Recognition of a bacteriohemerythrin by an antibody Fv

The target, a bacteriohemerythrin from Hyphomicrobiales: MHPALPLGVPEMDADHAALEAMLDRVPHTRDEDLPALYAAIEAEVTSHFAREDVLMEAARVPVLDCHRIRHRELLDAIAARRPTERTSPDALRRTFAELAEAVTAHVDTVDRVTSRFLIAATAAPLEPAQAVG

The starting Fv: VH: DVQLQESGPSLVKPSQTLSLTCSVTGDTISILELSWIRKFPGNRLEYMGFVLINGYALYNPSLKSRISITRDTSKNQYYLDLNSVTTEDTATYYCANLILDYWGQGTLVTVSA VL: DIVLTQSPATLSVTPGNSVSLSCRASQSISKFLHWYQQKSHESPRLLIKYASTLVSGIPSRFSGSGSGTDFTLSINSVETEDFGMYFCQQDYGLLYTFGGGTKLEIK

Computed backbone of the complex, before any changes:
Amino acid sequence: MHPALPLGVPEMDADHAALEAMLDRVPHTRDEDLPALYAAIEAEVTSHFAREDVLMEAARVPVLDCHRIRHRELLDAIAARRPTERTSPDALRRTFAELAEAVTAHVDTVDRVTSRFLIAATAAPLEPAQAVG
Amino acid sequence: DVQLQESGPSLVKPSQTLSLTCSVTGDTISILELSWIRKFPGNRLEYMGFVLINGYALYNPSLKSRISITRDTSKNQYYLDLNSVTTEDTATYYCANLILDYWGQGTLVTVSA
Amino acid sequence: DIVLTQSPATLSVTPGNSVSLSCRASQSISKFLHWYQQKSHESPRLLIKYASTLVSGIPSRFSGSGSGTDFTLSINSVETEDFGMYFCQQDYGLLYTFGGGTKLEIK
């Protein structure tokens, strides 16, 4: 939908660009291939949240618990809208539009808050996550 | 959608504590961060600080010893306490969400003897 | 603290003409600069996020540009409804700051 705006954390920016590229393929994807694209986007969102959790834990940012709640909400919504054999291609394309909107909102709010704390931790470190060896 | 509404006294005497409430209705789960902002006479805006849903708060250093921002998740309410007010604290007080695209309508608080 | 300096303080314009409003940051803030409009007796309204991204529902005559320390809000062909205060705001730091505002008024 809209281009991913850089948040200033390279790993997050790369993940957002990858998600944007996948969502941009929807208009150019054949109807029979849409369910596979949906599964791929779900997998990428899941991996993105896992990498973000690692970053937040390492930097000991205070927003971790709040952001995990929002991550679970988005993943649950994605899982609930998985296509079935009865899902028409038109309904699935509408689901992709809703997903693109939800991902954009997540980046603009939840991920923006996370990036602010990650950048601040680099400049004036909070207590680092304890390494277990 | 989410709606934000400030409430509290419109007149506070010097040296007292100004206490305001922000009530959140509608899609309350969409609020990740609640901010307080004030606008002075003369149209200068000052960001006062925020509180996250988990209770973490951060305050403008100019207010640090006087300010407390808290919340009650069971009531969907957020609170501003500003201690030891002076006439220079006369302002319109707003609550707003993280990206400042949902604002309350604001409440004017006058600090006067 | 990140200081945002807006200029001019007041800008008088005849409807139909175009204007540009300036915001300068005391340090680089990348593109983490947002623009608001506030009319009398109203709450601030977000116009532009991240220096140049137009908010959904805002007329296309508004645009933003800049990165680093120098930012511009442009209004192409000002309409009577556009008069009011304009503020820039940064969210590069954990605590936001606002510029001092530019009053846009009818000439």
């Amino acid at each position: 939908m809209h281009p991913a705006l850089p948040l200033g954390v390279p790993e997050m920016d790369a993940d957002h660009a990858a998600l944007e590229a996948m969502l941009d393929r929807v208009p150019h994807t054949r109807d029979e291939d849409l369910p596979a694209l949906y599964a791929a986007i779900e997998a990428e969102v899941t991996s993105h949240f896992a990498r973000e959790d690692v970053l937040m834990e390492a930097a000991r940012v205070p927003v971790l618990d709040c952001h995990r709640i929002r991550h679970r909400e988005l993943l649950d919504a994605i899982a609930a809208r998985r296509p079935t054999e009865r899902t028409s291609p038109d309904a699935l394309r509408r689901t992709f539009a809703e997903l693109a909107e939800a991902v954009t909102a997540h980046v603009d709010t939840v991920d923006r808050v996370t990036s602010r704390f990650l950048i601040a931790a680099t400049a004036a470190p909070l207590e680092p996550a304890q390494a277990v060896g | 959608d989410v709606q934000l509404q400030e409430s509290g006294p419109s007149l506070v005497k010097p040296s007292q504590t100004l206490s305001l409430t922000c009530s959140v209705t509608g899609d309350t789960i969409s609020i990740l961060e609640l901010s307080w902002i004030r606008k002075f006479p003369g149209n200068r805006l000052e960001y006062m600080g925020f509180v996250l849903i988990n209770g973490y708060a951060l305050y403008n250093p100019s207010l640090k010893s006087r300010i407390s921002i808290t919340r009650d998740t069971s009531k969907n309410q957020y609170y501003l306490d500003l201690n030891s007010v002076t006439t220079e604290d006369t302002a319109t007080y707003y609550c707003a969400n993280l990206i400042l695209d949902y604002w309350g309508q604001g409440t004017l608080v006058t600090v006067s003897a | 603290d990140i200081v945002l300096t807006q200029s001019p303080a007041t800008l008088s314009v005849t409807p139909g003409n175009s204007v540009s409003l300036s915001c300068r940051a005391s340090q680089s803030i990348s593109k983490f600069l947002h623009w608001y409009q506030q009319k009398s007796h109203e709450s601030p309204r977000l116009l532009i996020k991240y220096a140049s991204t137009l908010v959904s529902g805002i007329p296309s005559r508004f645009s933003g540009s800049g990165s680093g320390t120098d930012f511009t809000l442009s209004i192409n062909s000002v309409e009577t409804e556009d008069f009011g205060m304009y503020f820039c705001q940064q969210d590069y730091g954990l605590l936001y700051t606002f510029g001092g505002g530019t009053k846009l008024e009818i000439k």

The site is largely helical. It offers nonpolar surface at V63, C66, V113, F117 and A120, charges at D108, R112 and R116, and loops around L5 and P62. At the start, heavy CDR-H2 lies against P62, V63, C66 and F117, CDR-H3 against T109 and V113, and the light chain reaches from L5 to A120.

Antibody residues are labelled heavy or light and numbered sequentially along each chain; unlabelled residues are the target's. All structures and binding changes are computed predictions, with none measured in a laboratory. Each mutant is made from, and compared with, the working design, the best found up to that point.

(1) Heavy L52F with light F32I scores far below the starting design. Heavy L52 packs on V63 and C66, and light F32 on L7 and R112. One replacement adds a ring and the other removes one, but the mutant cannot be placed reliably, so neither can be singled out.

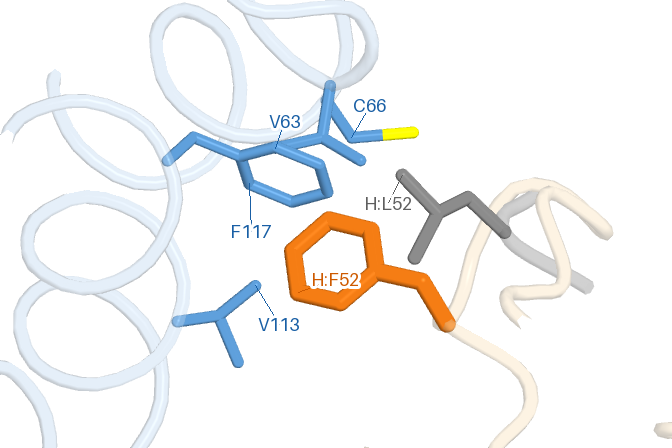
Heavy L52F near V63, C66 and F117, with the old side chain gray, the new one orange and target residues blue, as in all close-ups. Here and below, any dashes link polar atoms that lie close in one sampled model; the text follows the consensus of the predictions, so the two can differ.

(2) With heavy L52V and N54Y, predicted affinity is much lower. Valine shortens the side chain facing V63 and C66, while tyrosine removes the amide that hydrogen bonds to the P62 backbone. Either could loosen CDR-H2, though no dependable model shows how.

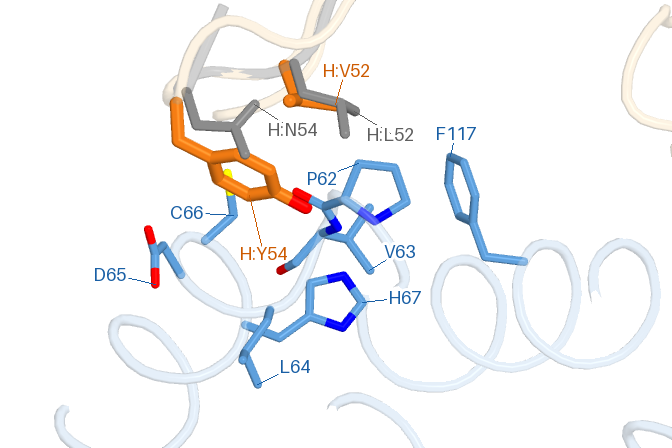
Heavy N54Y and L52V, laid onto the earlier pose, near P62, V63 and C66.

(3) The mutant carrying heavy F50T, heavy I99K and light Y96R is expected to be a far weaker binder. The original residues touch F117, T109 and R116, respectively. The new arrangement is uncertain, but two added positive charges plausibly clash with a surface bearing R112 and R116.

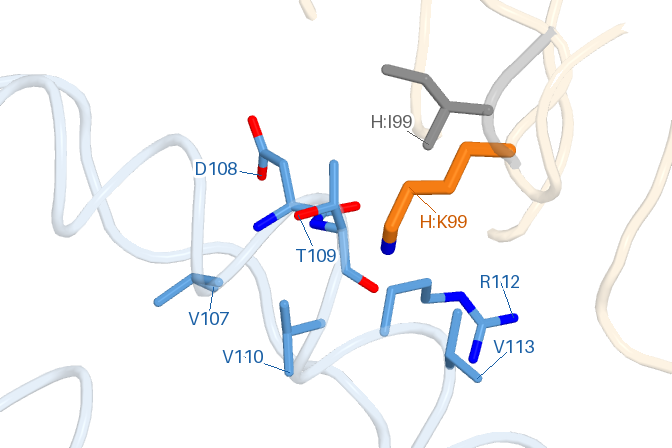
Heavy I99K, laid onto the earlier pose, near T109, R112 and V113.

(4) Heavy Y56F with light Y96Q scores above the starting design and becomes the working design. Heavy F56 keeps P62 and adds packing on F117, and light Y50 gains a hydrogen bond to R112. Light Q96 only grazes R116, giving up the tyrosine's hydrogen bond and packing. That bond is evidently dispensable here, though the gain belongs to the pair.

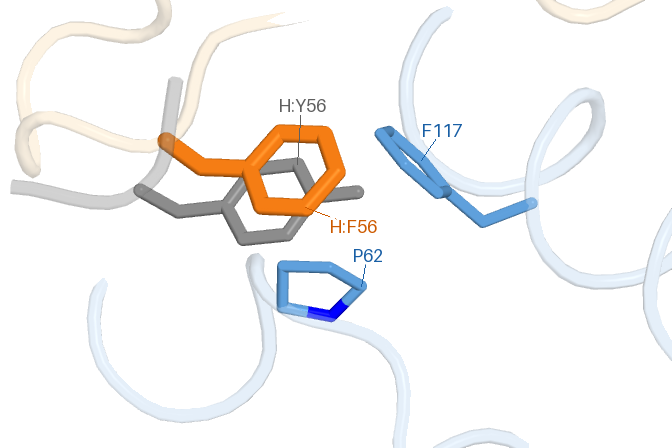
Heavy Y56F beside P62 and F117.

(5) Predicted affinity falls steeply with heavy I29V, heavy F56I and light D91E. Before replacement, the heavy I29 backbone bonds to R70, heavy F56 covers P62 and F117, and light D91 forms a salt bridge with R112. No reliable structure emerges; losing the ring or lengthening the acid could each spoil a close fit.

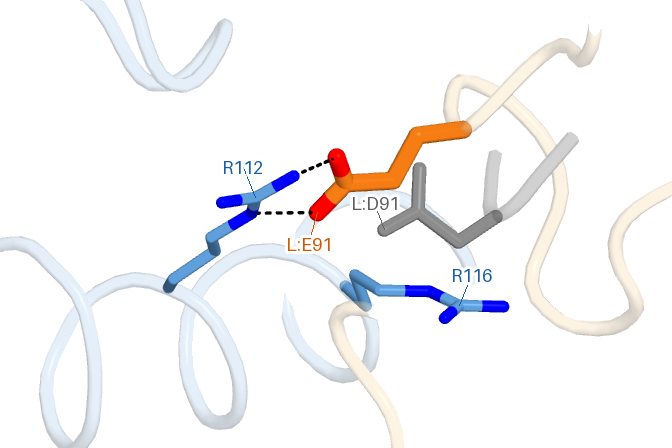
Light D91E beside R112 and R116.

(6) Heavy L32D and I99M, combined with light Y92K and L94S, score far below the working design. All four original residues pack on the target: heavy L32 on V113, heavy I99 on T109 and R112, light Y92 on I119, and light L94 on R116, F117 and A120. The binding geometry is unresolved, but three replacements put polar groups against largely nonpolar surface, a likely cost.

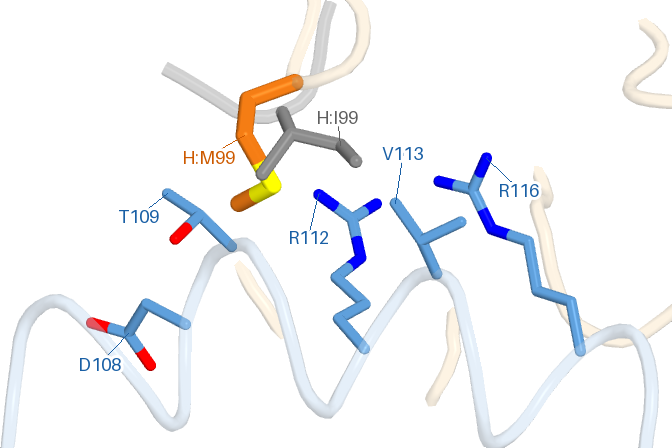
Heavy I99M near T109, R112 and V113.

(7) A much weaker binder is expected from heavy I99A with light Y50R and G93Y. Heavy A99 loses the packing on T109 and scarcely reaches R112. Light R50 still meets L5 but drops the hydrogen bond to R112, a residue of like charge. Light Y93 merely brushes A123, so its bulk appears to offer little compensation.

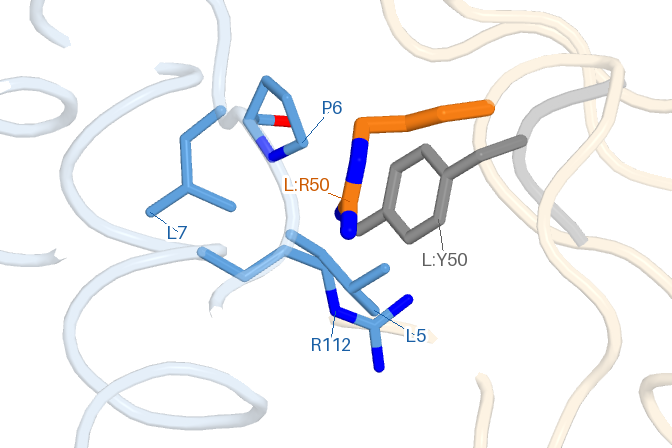
Light Y50R near L5 and R112.

(8) Heavy L34W, F56Y and L100E give a much higher predicted affinity, and all three enter the working design. The restored heavy Y56 packs on P62 and F117 as phenylalanine did, heavy E100 packs on T109 as leucine did, and heavy position 34 makes no persistent target contact either way. The differences lie elsewhere: heavy S30 engages T109 through packing and a backbone hydrogen bond, heavy N54 bonds to D65, and light Y50 loses its bond to R112. An indirect adjustment of the loops is plausible, but the contacts do not identify its cause.

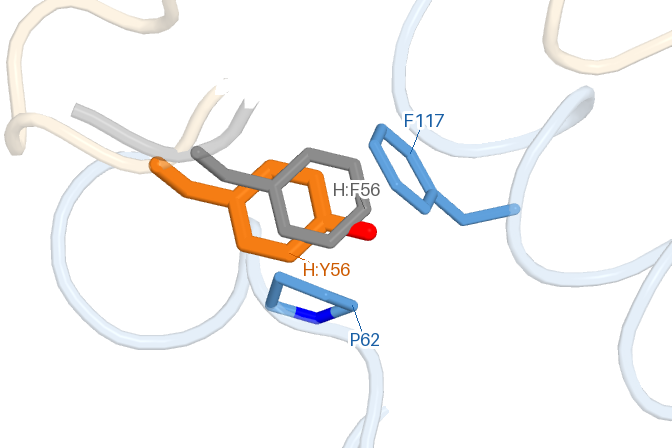
Heavy F56Y beside P62 and F117.

(9) The combination of heavy I53Y with light F32I, G93K and L94I scores below the working design. Heavy Y53 adds V63 packing and a bond to the C66 backbone, and light H34 gains a bond to R112. However, light I32 leaves R112, light I94 loses its packing and backbone bond at R116, and light K93 hardly touches that arginine. Heavy S30 also releases T109. The losses seem to outweigh the additions.

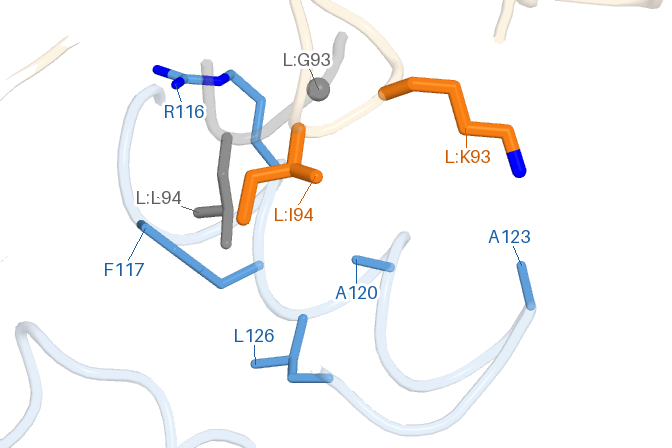
Light L94I and G93K near R116, F117 and A120.

(10) Heavy S30G and L32P, together with light I29V and F32Y, are expected to make a stronger binder, and the working design takes all four. The pose shifts. Heavy P32 gives up the leucine's packing on C66, R70 and V110, and heavy G30 trades T109 for a backbone bond to R70. The heavy T28 backbone also bonds to R70, heavy I29 gains T109 and heavy I31 gains V63, while heavy L52 and I53 lose packing. Glycine and proline alter backbone preferences and may reshape CDR-H1. Light Y32 keeps R112, exchanges L7 for L5 and, now bearing a hydroxyl, bonds to the P6 backbone. Light position 29 remains away from the target.

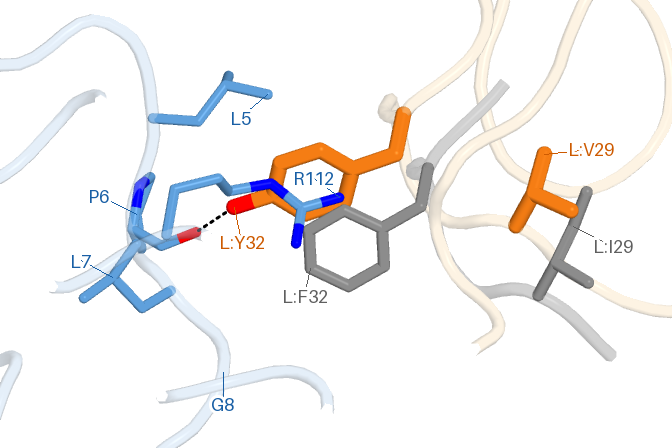
Light F32Y and I29V, with L5, P6, L7 and R112.

(11) Heavy T28S with light K31F, Y32W and Y92Q scores about level with the working design, which is retained. Heavy S28 preserves the R70 bond, as suits a backbone interaction, although heavy I29 loses its own. Light W32 gives up the P6 bond and moves from L5 to L7 but still packs on R112, while light F31 adds P6 to its L5 contact. Light position 92 stays marginal. Gains and losses may cancel.

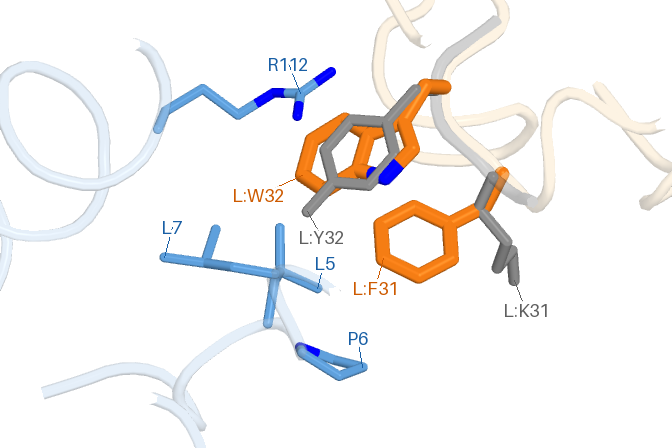
Light Y32W and K31F near L5, P6, L7 and R112.

(12) Predicted affinity is lower for heavy I31S with light L94R. Heavy I31 fills a patch formed by V63, C66, H67, V110 and V113, whereas the small, polar serine only skims T109 and V113. Light R94 keeps F117, A120 and the backbone bond to R116, but no longer packs on that arginine. New packing by heavy P32 and L52 apparently cannot make up the difference.

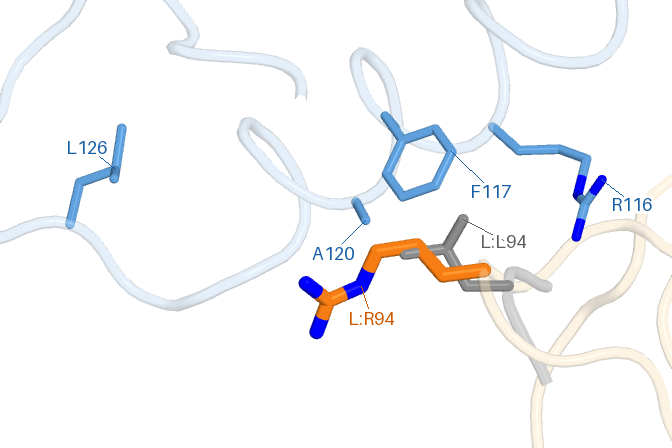
Light L94R near R116, F117 and A120.

(13) Heavy E33I, F50L and N54D yield what is expected to be a weaker binder. Heavy I33 has neither the glutamate's salt bridge with R116 nor its V113 packing, and heavy L50 loses F117. Heavy D54 loses the P62 bond, probably because aspartate cannot donate a hydrogen to a backbone carbonyl. Three CDR-L3 backbone bonds to R112 and R116 also disappear.

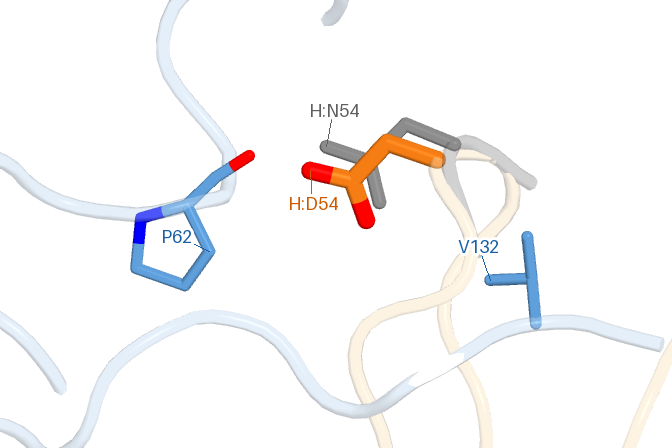
Heavy N54D near P62.

(14) The mutant with heavy I29V, heavy N54S and light G93D scores below the working design. Heavy V29 retains the backbone bond to R70 but loses T109, and heavy S54, perhaps too short, fails to bond to P62. Light D93 forms no salt bridge with R116 and loses the glycine's backbone bond to it. A complementary charge nearby does not guarantee an interaction.

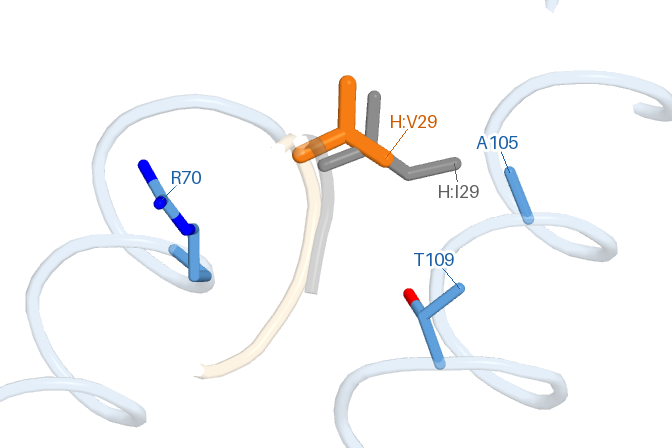
Heavy I29V near R70 and T109.

(15) With heavy I29S, heavy G30R and light L95R, predicted affinity drops sharply. Heavy S29 keeps its R70 bond but not the T109 packing. Heavy R30 leaves R70 for A105 and T109, heavy T28 also lets go of R70, and heavy I31 loses V63 and C66. The CDR-H1 arrangement thus appears to come undone. Light position 95 has no lasting contact before or after.

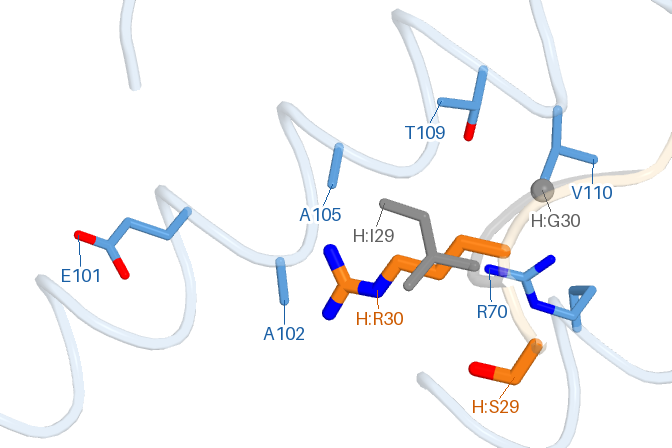
Heavy G30R and I29S near R70, A105 and T109.

(16) Heavy T28R, F50D and L52F with light Y92A score far below the working design. Heavy R28 loses R70, possibly through charge repulsion, and heavy D50 loses F117. Heavy F52 packs on V63, V113 and F117, where leucine made only glancing contact, but CDR-H1 surrenders packing on V63, T109 and V113. Light position 92 remains peripheral. More contact at one position does not rescue the mutant.

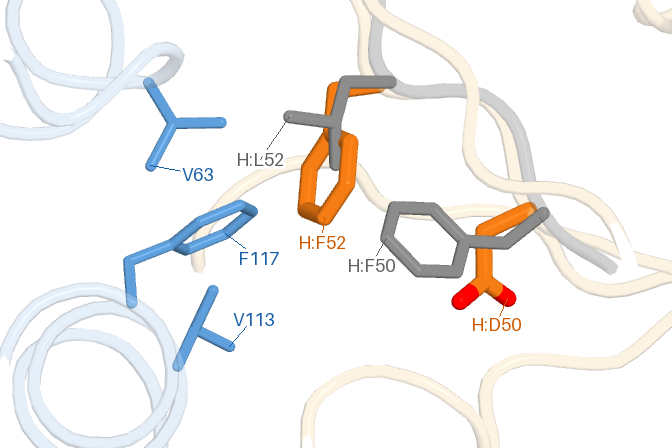
Heavy L52F and F50D near V63, V113 and F117.

(17) Heavy I29F and I31V with light Y32H are expected to bind far more weakly. The pose moves, leaving heavy F29 with only a faint contact to R70. Heavy V31, just one carbon smaller than isoleucine, abandons the whole V63 to V113 patch for T109, although its neighbor's replacement may share responsibility. Light H32 bonds to the P6 and L7 backbone but loses the packing on L5 and R112.

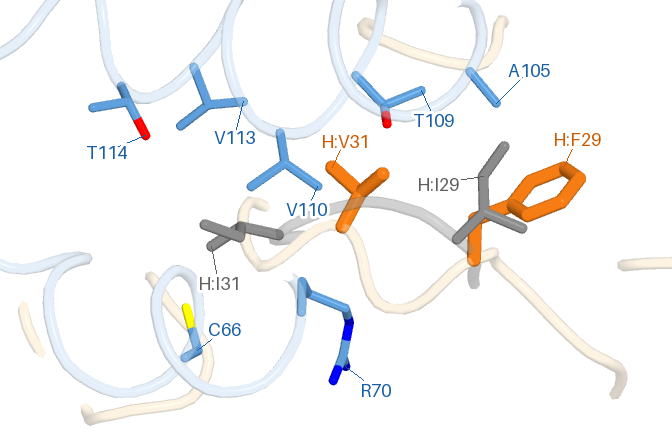
Heavy I31V and I29F near C66, R70, T109 and V113.

The best design overall is mutant 10. It carries heavy S30G, L32P, L34W and L100E and light I29V, F32Y and Y96Q. Its interface is modelled with confidence, and its predicted affinity is far higher than that of the start.

The final Fv: VH: DVQLQESGPSLVKPSQTLSLTCSVTGDTIGIPEWSWIRKFPGNRLEYMGFVLINGYALYNPSLKSRISITRDTSKNQYYLDLNSVTTEDTATYYCANLIEDYWGQGTLVTVSA VL: DIVLTQSPATLSVTPGNSVSLSCRASQSVSKYLHWYQQKSHESPRLLIKYASTLVSGIPSRFSGSGSGTDFTLSINSVETEDFGMYFCQQDYGLLQTFGGGTKLEIK

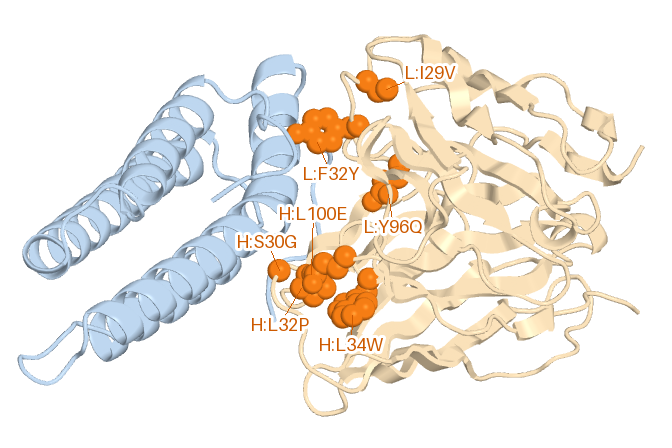
The final complex, with the target pale blue, the binder pale orange and side chains that differ from the start as orange spheres.

Because replacements come in groups, the preferences of individual positions remain inferences. In CDR-H1, the predictions favor a loop that presents the backbone of heavy T28, I29 and G30 to R70, with heavy I29 against T109 and the hydrophobic heavy I31 in the patch of V63, C66, H67, V110 and V113. They favor aromatic rings at heavy 50 and 56 against F117, an amide at heavy 54 for the P62 backbone, and isoleucine at heavy 99 against V113 and R116.

The arginines R112 and R116 are best served by the acids light D91 and heavy E33, and by backbone bonds from CDR-L3. A large aromatic residue at light 32 packs on R112, with tyrosine also bonding to P6, while light L94 covers R116, F117 and A120. The predictions argue against shrinking the nonpolar anchors or making them polar, replacing the glycines at heavy 30 and light 93, and adding positive charge near the target's arginines.